# Editing a minibinder against an XRE family transcriptional regulator

The target is an XRE family transcriptional regulator from Bacillota, possibly a single domain of it.

Target sequence: MRINMIKRRKELGLTQKDIAKKINKGRSTYASYEVGTISPSLKTSLLLKKILNSDDDIFLDTNVTQNDYKII

Starting binder sequence: GKKKDDGKDDEERDEIEDLITDAIYAVYLKVRESKNKKEAIKFAKEVAKEIRKAAKKLDDDKVTKFVERVANFFAEFADAAKKS

Modelled complex:
């Protein structure tokens, strides 16, 4: 799961379809990036950082053992 | 290759995948913010159950894989929350 990616999208009030359109991908493809079943290419990753106004932590596969993230 | 599902499945699939990603974040917040981890774990299990029910209705392999990954994540999260 890429919880930070989901978090940033919701903070910006964007839908999965909104972002998918901006990265020229299908909505289901973007949803797969958020769930972590597939990984975006380098080019798509750079676009996502820009769109979500975020850094590389949006791509980390967040699980409970990655407690270093202080998500409140 | 096999053809994709018809347009009906696409619309329901979009709705369920959106519900799944919203539910992931909602469960994550519940477990992180809840002072009662036991209740948060129960909530995560109920949400996972509802998502599985909706996904089974579609009978879609891609949605099923999403649901399984989400259920595994909730189980791992609940397990670590008990340790915290």
């Amino acid at each position: 799961m890429r919880i930070n990616m989901i978090k940033r999208r919701k903070e910006l009030g964007l839908t999965q379809k909104d972002i998918a359109k901006k990265i020229n991908k299908g909505r289901s493809t973007y949803a797969s990036y958020e769930v972590g079943t597939i990984s975006p290419s380098l080019k798509t990753s750079l676009l996502l950082k820009k769109i979500l106004n975020s850094d590389d932590d949006i791509f980390l596969d967040t699980n409970v053992t990655q407690n270093d993230y202080k998500i409140i | 290759g096999k053809k994709k599902d018809d347009g009906k499945d696409d619309e329901e699939r979009d709705e369920i995948e959106d519900l799944i990603t919203d539910a992931i974040y909602a469960v994550y917040l519940k477990v992180r913010e809840s002072k009662n981890k036991k209740e948060a774990i129960k909530f995560a299990k109920e949400v996972a159950k509802e998502i599985r029910k909706a996904a089974k209705k579609l009978d879609d392999d891609k949605v099923t894989k999403f649901v399984e990954r989400v259920a595994n994540f909730f189980a791992e999260f609940a397990d670590a929350a008990k340790k915290s």

All structures and binding effects here are inferred by computation rather than observed in experiments.

## T21S/F77L

Relative to the starting design, T21S/F77L is predicted to bind about the same. On binder helix 1, T21 hydrogen-bonds to target Q16, and the smaller serine keeps that bond while also reaching target R9 and E34. On helix 3, leucine packs against target V64 as phenylalanine did. The extra hydrogen bonds bring no evident net gain, and the starting design remains the running best.

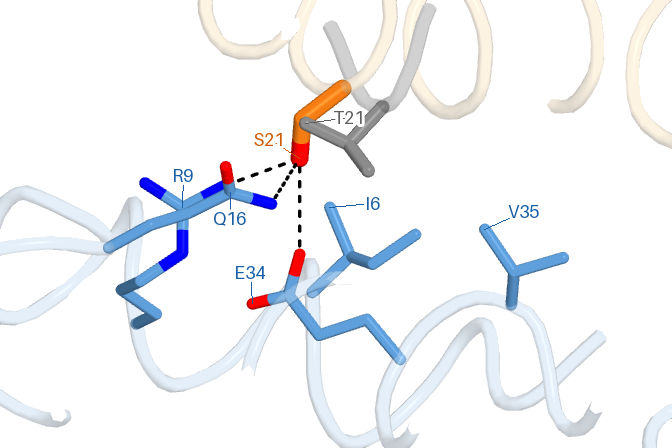
T21S near target R9, Q16 and E34, with the old side chain in gray, the new one in orange and target residues in blue. In every panel, a dashed line is a polar contact in that particular model; the text goes by what most predictions agree on, which may be fewer bonds.

## L29P/E76D

With L29P/E76D in place, the binder is expected to bind about as well as before. Binder L29, in helix 1, has no lasting target contact, and E76, in helix 3, only grazes target N63 and V64. Proline usually strains a helix, but the mutant cannot be placed reliably on the target, so the tie is weak evidence of tolerance. Neither edit is kept.

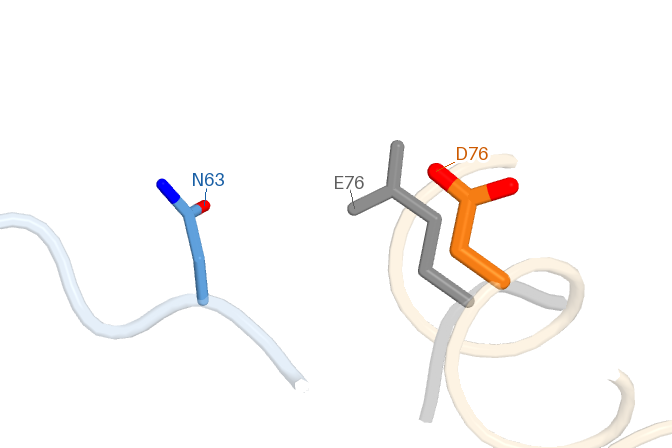
E76D beside target N63.

## T21W/Y25Q/F66N/R69T

The T21W/Y25Q/F66N/R69T mutant shows poorer predicted binding. In the running best, binder T21 bonds to target Q16 and Y25 lies against target I6, K7 and K10. On helix 3, F66 covers target A31, S32 and V35, while R69 rests on target M1, V35 and T37. The mutant's pose is uncertain, but trading three large packing side chains for smaller polar ones and adding bulk at 21 could weaken both helices' contacts. The edits are dropped.

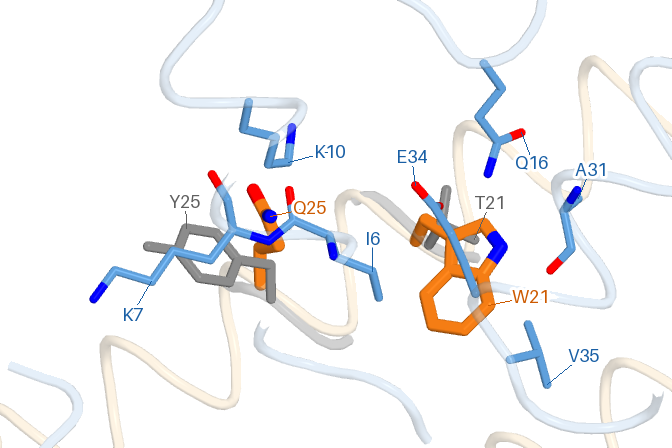
Y25Q and T21W, laid onto the earlier design's pose, near target I6, K7, K10 and Q16.

## F77L/S84Q

The F77L/S84Q mutant is predicted to bind the target better. Binder L77 preserves the packing on target V64, and Q84, at the binder's tail, meets target I72 where serine had no stable partner. Binder T21, Y25 and R32 gain packing on target I6, I3 and I71, respectively, while binder A80 leaves target V64. F77L also appeared in a tie, so Q84 may matter, but neither edit is tested alone. This becomes the running best.

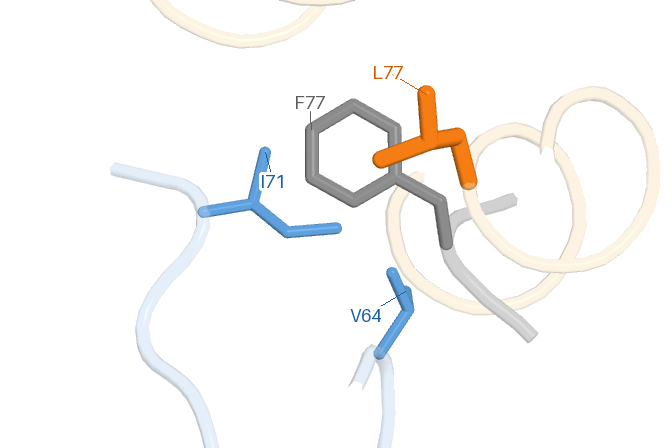
F77L near target V64 and I71.

## K62N/V70A

The modelled interface of K62N/V70A is likely better than that of the running best. On binder helix 3, K62 has no regular partner, whereas the shorter, neutral asparagine hydrogen-bonds to target S28. Binder V70 packs on target M1 and V35, but alanine only brushes M1.

Binder F66 gains packing on target S32 and T37, and binder R69 forms a salt bridge with target D61, while binder T21 and I24 lose target I6. The smaller residue at 70 may let helix 3 settle differently. Both edits are carried forward.

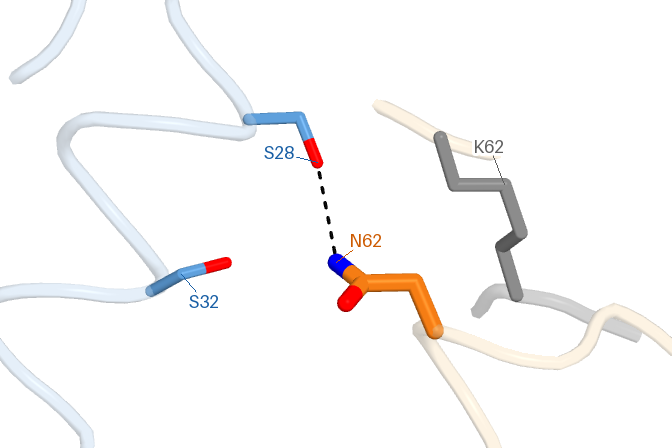
K62N near target S28 and S32.

## T21S/N36S

Compared with the running best, T21S/N36S is expected to produce much looser binding. Binder S21 keeps the bond to target Q16 and adds one to target E34, and loop position 36 stays out of steady contact. Binder I24 regains target I6, while binder N62 loses its bond to target S28. These small changes do not explain so large a drop, especially as T21S was part of an earlier tie. Neither edit is kept.

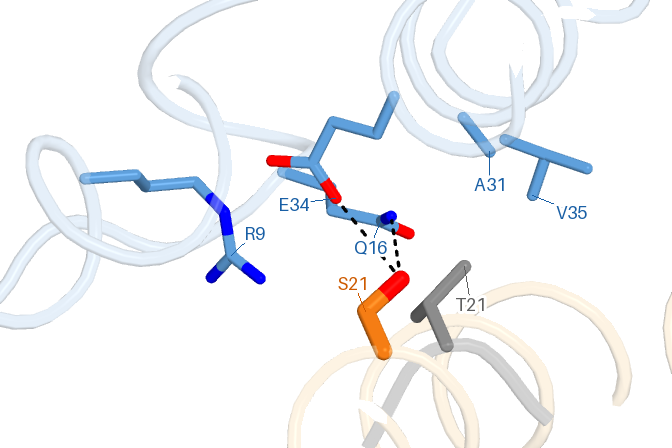
T21S near target R9, Q16 and E34.

## E17S/Y25L/V63I/F66L

Relative to the running best, E17S/Y25L/V63I/F66L is predicted to bind better. Binder E17 makes a salt bridge with target R27 and a hydrogen bond to target S28. Serine instead bonds to target Q16 and R27 and packs against R27. Binder L25 keeps tyrosine's contacts with target I6, K7 and K10 but gives up I3. Binder L66 keeps target A31 and V35 but releases S32 and T37, and binder I63 just reaches target R27, where valine had no steady contact.

Binder D14 gains a salt bridge with target K17, and binder D18 engages target R9 and the backbone of Q16. Lost are binder D14's packing on target R27, N62's bond to target S28 and R69's bridge to target D61. Smaller side chains may let helix 1 bring its acids closer to the target's basic residues, though no single edit can be credited. All four enter the running best.

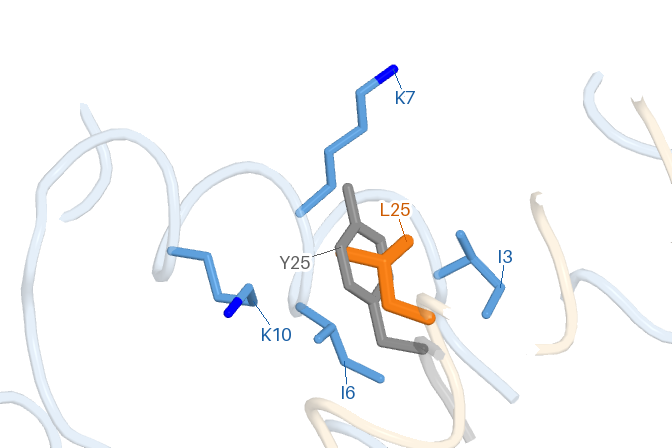
Y25L among target I3, I6, K7 and K10.

## I24E/L77Y

With I24E/L77Y in place, the binder is expected to bind far worse. Binder I24 packs on target M1, while L77 by now has no consistent target contact. No dependable pose emerges for the mutant. Placing a charged carboxylate against a nonpolar methionine side chain is a likely cost, though tyrosine could contribute too. The running best stands.

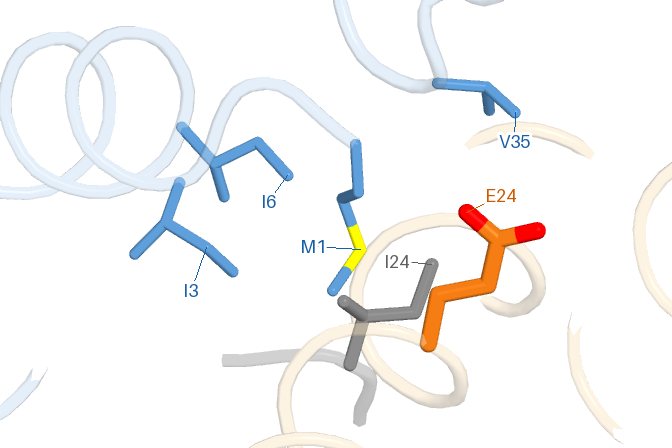
I24E near target M1, I3, I6 and V35.

## Y28N/I63E/F73L/L77M

The Y28N/I63E/F73L/L77M mutant shows much poorer predicted binding. Binder Y28 packs on target I3 and T62 and hydrogen-bonds to target D68, and binder F73 covers target M1 and I3. Binder I63 and L77 make little or no contact. The mutant's placement is unresolved, but removing both rings around target I3 may leave that nonpolar patch poorly covered. The edits are discarded.

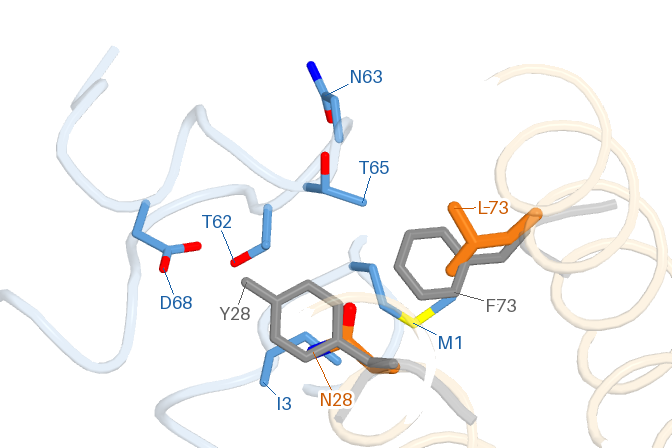
F73L and Y28N, laid onto the earlier design's pose, near target M1, I3, T62 and D68.

## R13D/F73M

The R13D/F73M mutant is predicted to bind the target far worse. Binder position 13, on helix 1, only skims target R27 as either residue. Binder M73 still meets target M1 but exchanges I3 for N63, and binder R69 recovers its bridge to target D61. As with F73L, losing the broad ring over target I3 is a plausible cause, though not an isolated one. Neither edit is kept.

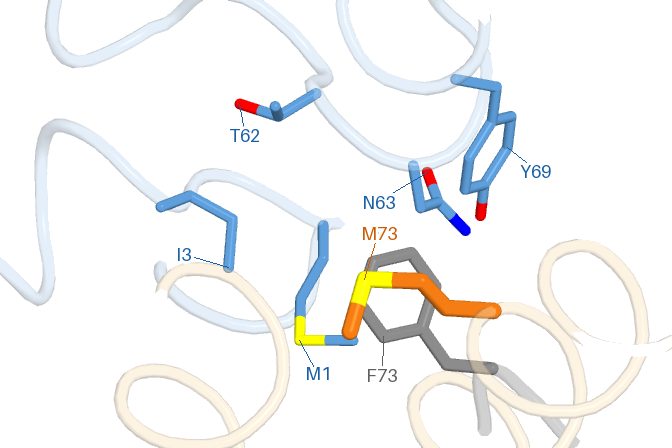
F73M near target M1, I3 and N63.

## D14A/D18A/L25F/L66I

The computed interface of D14A/D18A/L25F/L66I is likely far worse than that of the running best. Binder D14 forms salt bridges with target K17 and R27. Binder D18 pairs with target R9, packs on T15 and Q16, and bonds to the Q16 backbone. Alanine can supply neither the charges nor the hydrogen bond, which may explain the drop. With no trustworthy pose, the effects of reshaping L25, against target I6, K7 and K10, and L66, against target A31 and V35, stay unknown. The running best is unchanged.

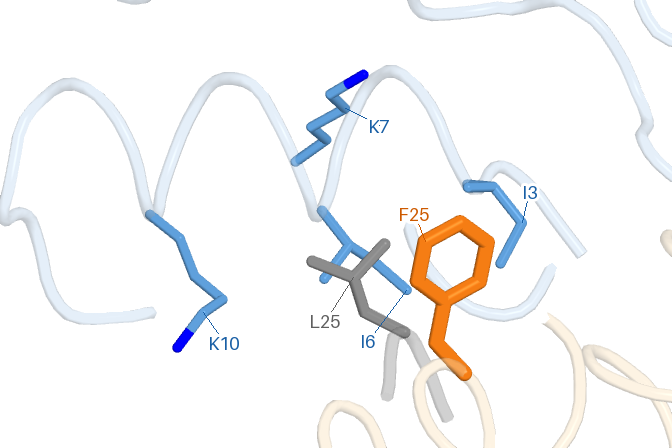
L25F, laid onto the earlier design's pose, among target I3, I6, K7 and K10.

## R13Q/D14W/I24L/L25Y

Compared with the running best, R13Q/D14W/I24L/L25Y is expected to produce looser binding. Binder Q13 packs on target R27, L24 keeps target M1, and Y25 adds target I3 to leucine's contacts. Binder W14 spreads over target Q16, K17, A20 and R27 but forfeits aspartate's salt bridges.

The pose shifts. Binder E11 and D22 pair with target K17 and R9, and binder V31 meets target Y69. However, binder S17 and T21 lose their bonds to target R27 and R9, and binder N62 leaves target S28. The added packing apparently fails to repay the disturbed polar network, and the edits are dropped.

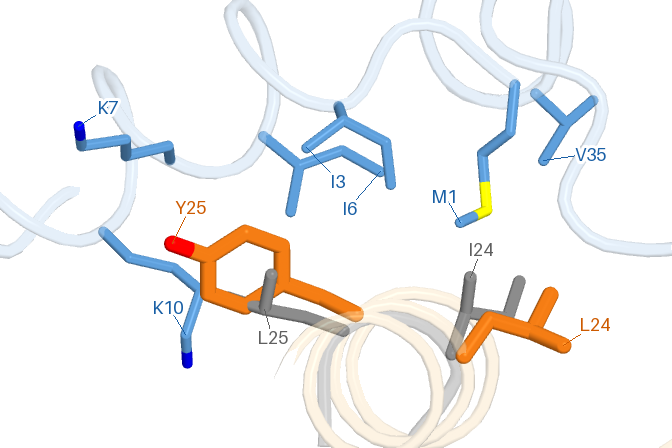
L25Y and I24L near target M1, I3, I6, K7 and K10.

## L66Y/R69H

Relative to the running best, L66Y/R69H is predicted to bind far worse. Binder Y66 keeps target A31 but trades V35 for S32, hydrogen-bonding to that serine and the backbone of target S28. Binder H69 packs on target V35 and T37 as arginine did. Binder D14 gains packing on target R27, and binder N62 loses target S28. Hydrogen bonds may be a poor substitute for nonpolar cover of V35, though histidine could share the blame. Neither edit is kept.

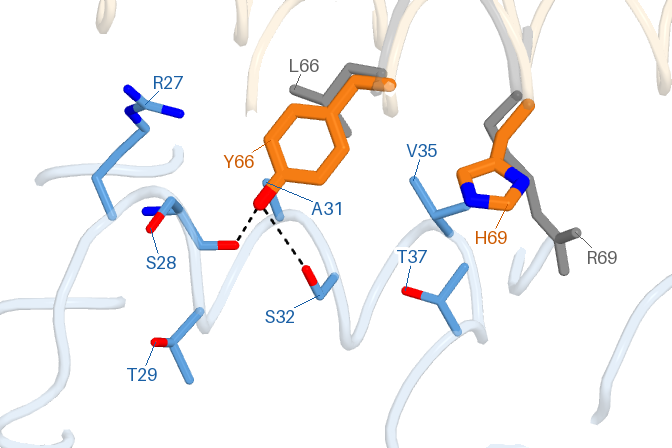
L66Y and R69H near target S28, A31, S32, V35 and T37.

## R13E/T64D

With R13E/T64D in place, the binder is expected to bind about the same. Binder E13 packs against target R27 and forms a salt bridge with it, where arginine hardly made contact. Binder position 64, on helix 3, has no stable partner either way. A salt bridge at the rim may add little when binder D14 already pairs with R27. The running best stands.

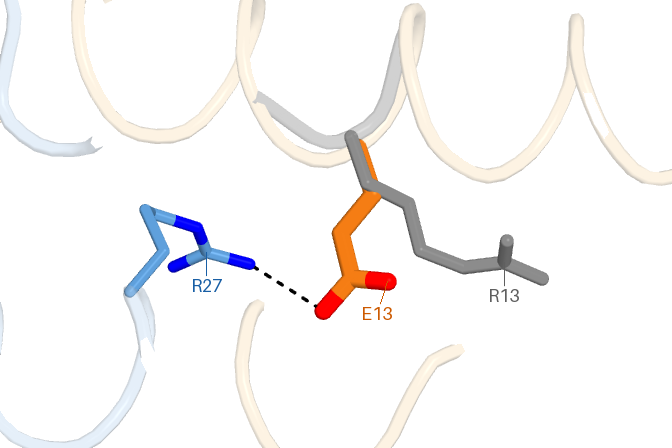
R13E beside target R27.

## R13K/R32K

The R13K/R32K mutant shows essentially unchanged predicted binding. Both helix 1 edits preserve a positive charge. Binder K13 only grazes target R27, like the arginine before it, and binder position 32 has no lasting contact as either residue. Such conservative changes at the margins would be expected to matter little, and they are not carried forward.

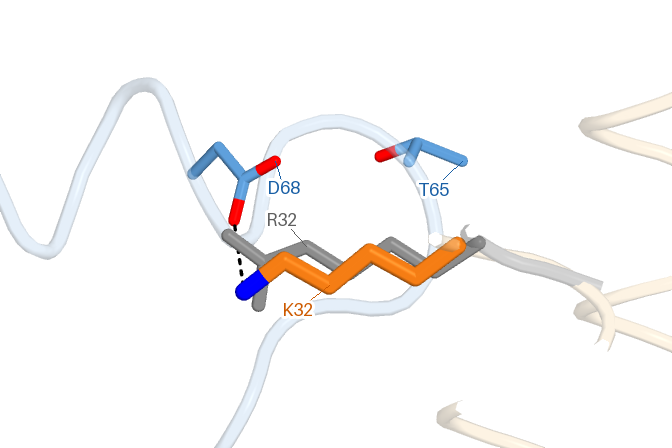
R32K near target T65 and D68.

## S17W/I24W

The S17W/I24W mutant is predicted to bind the target far worse. Binder S17 fits against target R27 and bonds to it and Q16, while binder I24 rests on target M1. The mutant has no well-defined pose, but two bulky indole rings could hold helix 1 away from the target. The edits are discarded.

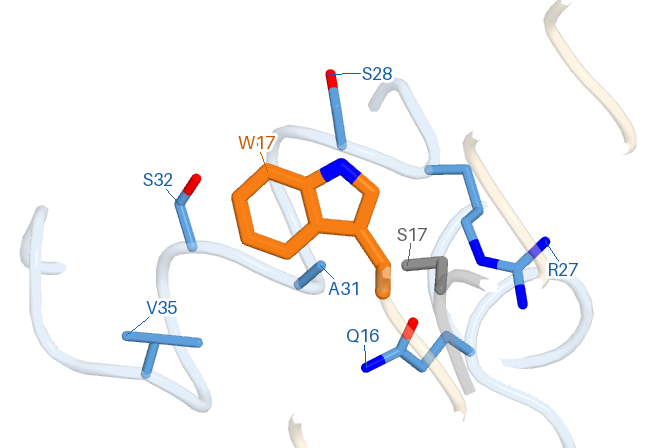
S17W near target Q16, R27 and S28.

## D18H/T21I/L25A/R69W

The predicted interface of D18H/T21I/L25A/R69W is likely far worse than that of the running best. Histidine removes the charge that pairs binder D18 with target R9, and isoleucine lacks the hydroxyl that links binder T21 to target R9 and Q16. Alanine offers little of L25's surface to target I6, K7 and K10, and tryptophan puts a rigid ring where R69 lies on target V35 and T37. Any of these could hurt, and the uncertain pose cannot separate them. None is kept.

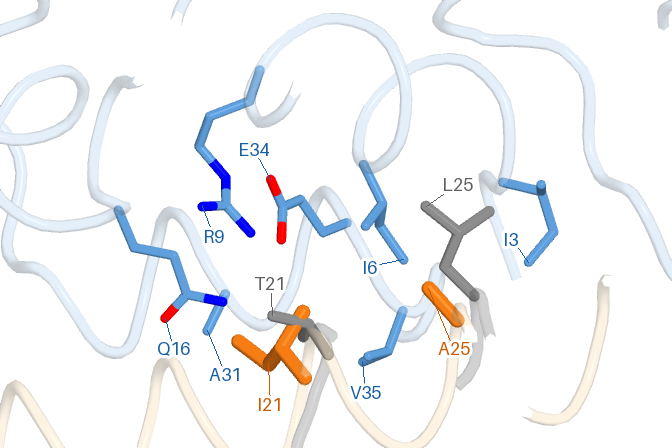
T21I and L25A, laid onto the earlier design's pose, near target I6, R9, Q16 and E34.

## What this target wants from a binder

The overall best design carries E17S/Y25L/K62N/V63I/F66L/V70A/F77L/S84Q. It is predicted to bind far better than the starting design, with a confidently modelled interface.

Final binder sequence: GKKKDDGKDDEERDEISDLITDAILAVYLKVRESKNKKEAIKFAKEVAKEIRKAAKKLDDDNITKLVERAANFFAELADAAKKQ

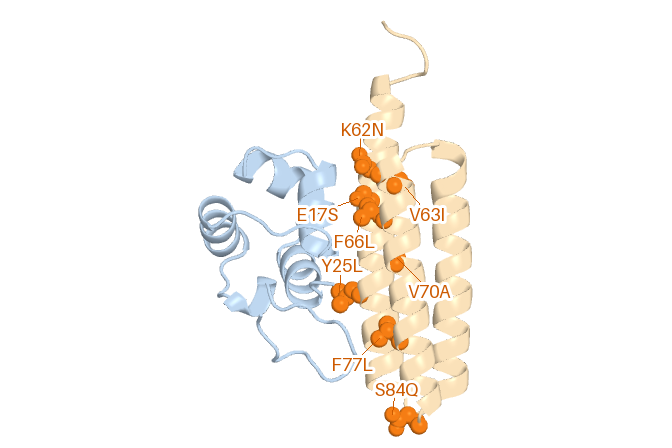
The final complex, with the target in pale blue, the binder in pale orange and side chains that differ from the start as orange spheres.

On binder helix 1, the predictions favor acids facing the target's basic residues: D14 for K17 and R27, D18 for R9, and D22 for K10. Between them, they favor small hydroxyl side chains, with binder S17 bonding to target Q16 and R27 and binder T21 to target R9 and Q16.

Nonpolar packing carries most of the rest. The predictions favor aliphatic residues at binder 24, for target M1, and 25, for target I6, K7 and K10, with the rings of binder Y28 and F73 around target I3. On helix 3, they favor L66 on target A31 and V35, the long R69 side chain on target V35 and T37, and a compact N62 beside target S28. Binder positions 13, 32 and 64 appear to offer little gain.

Since edits always come in groups, the cautions are inferences. The predictions disfavor removing the acids at binder 14 and 18, crowding 17 or 21 with tryptophan, placing charge or great bulk at 24, giving up the rings at 28 and 73, and putting polar groups at 66 in place of nonpolar cover for target V35.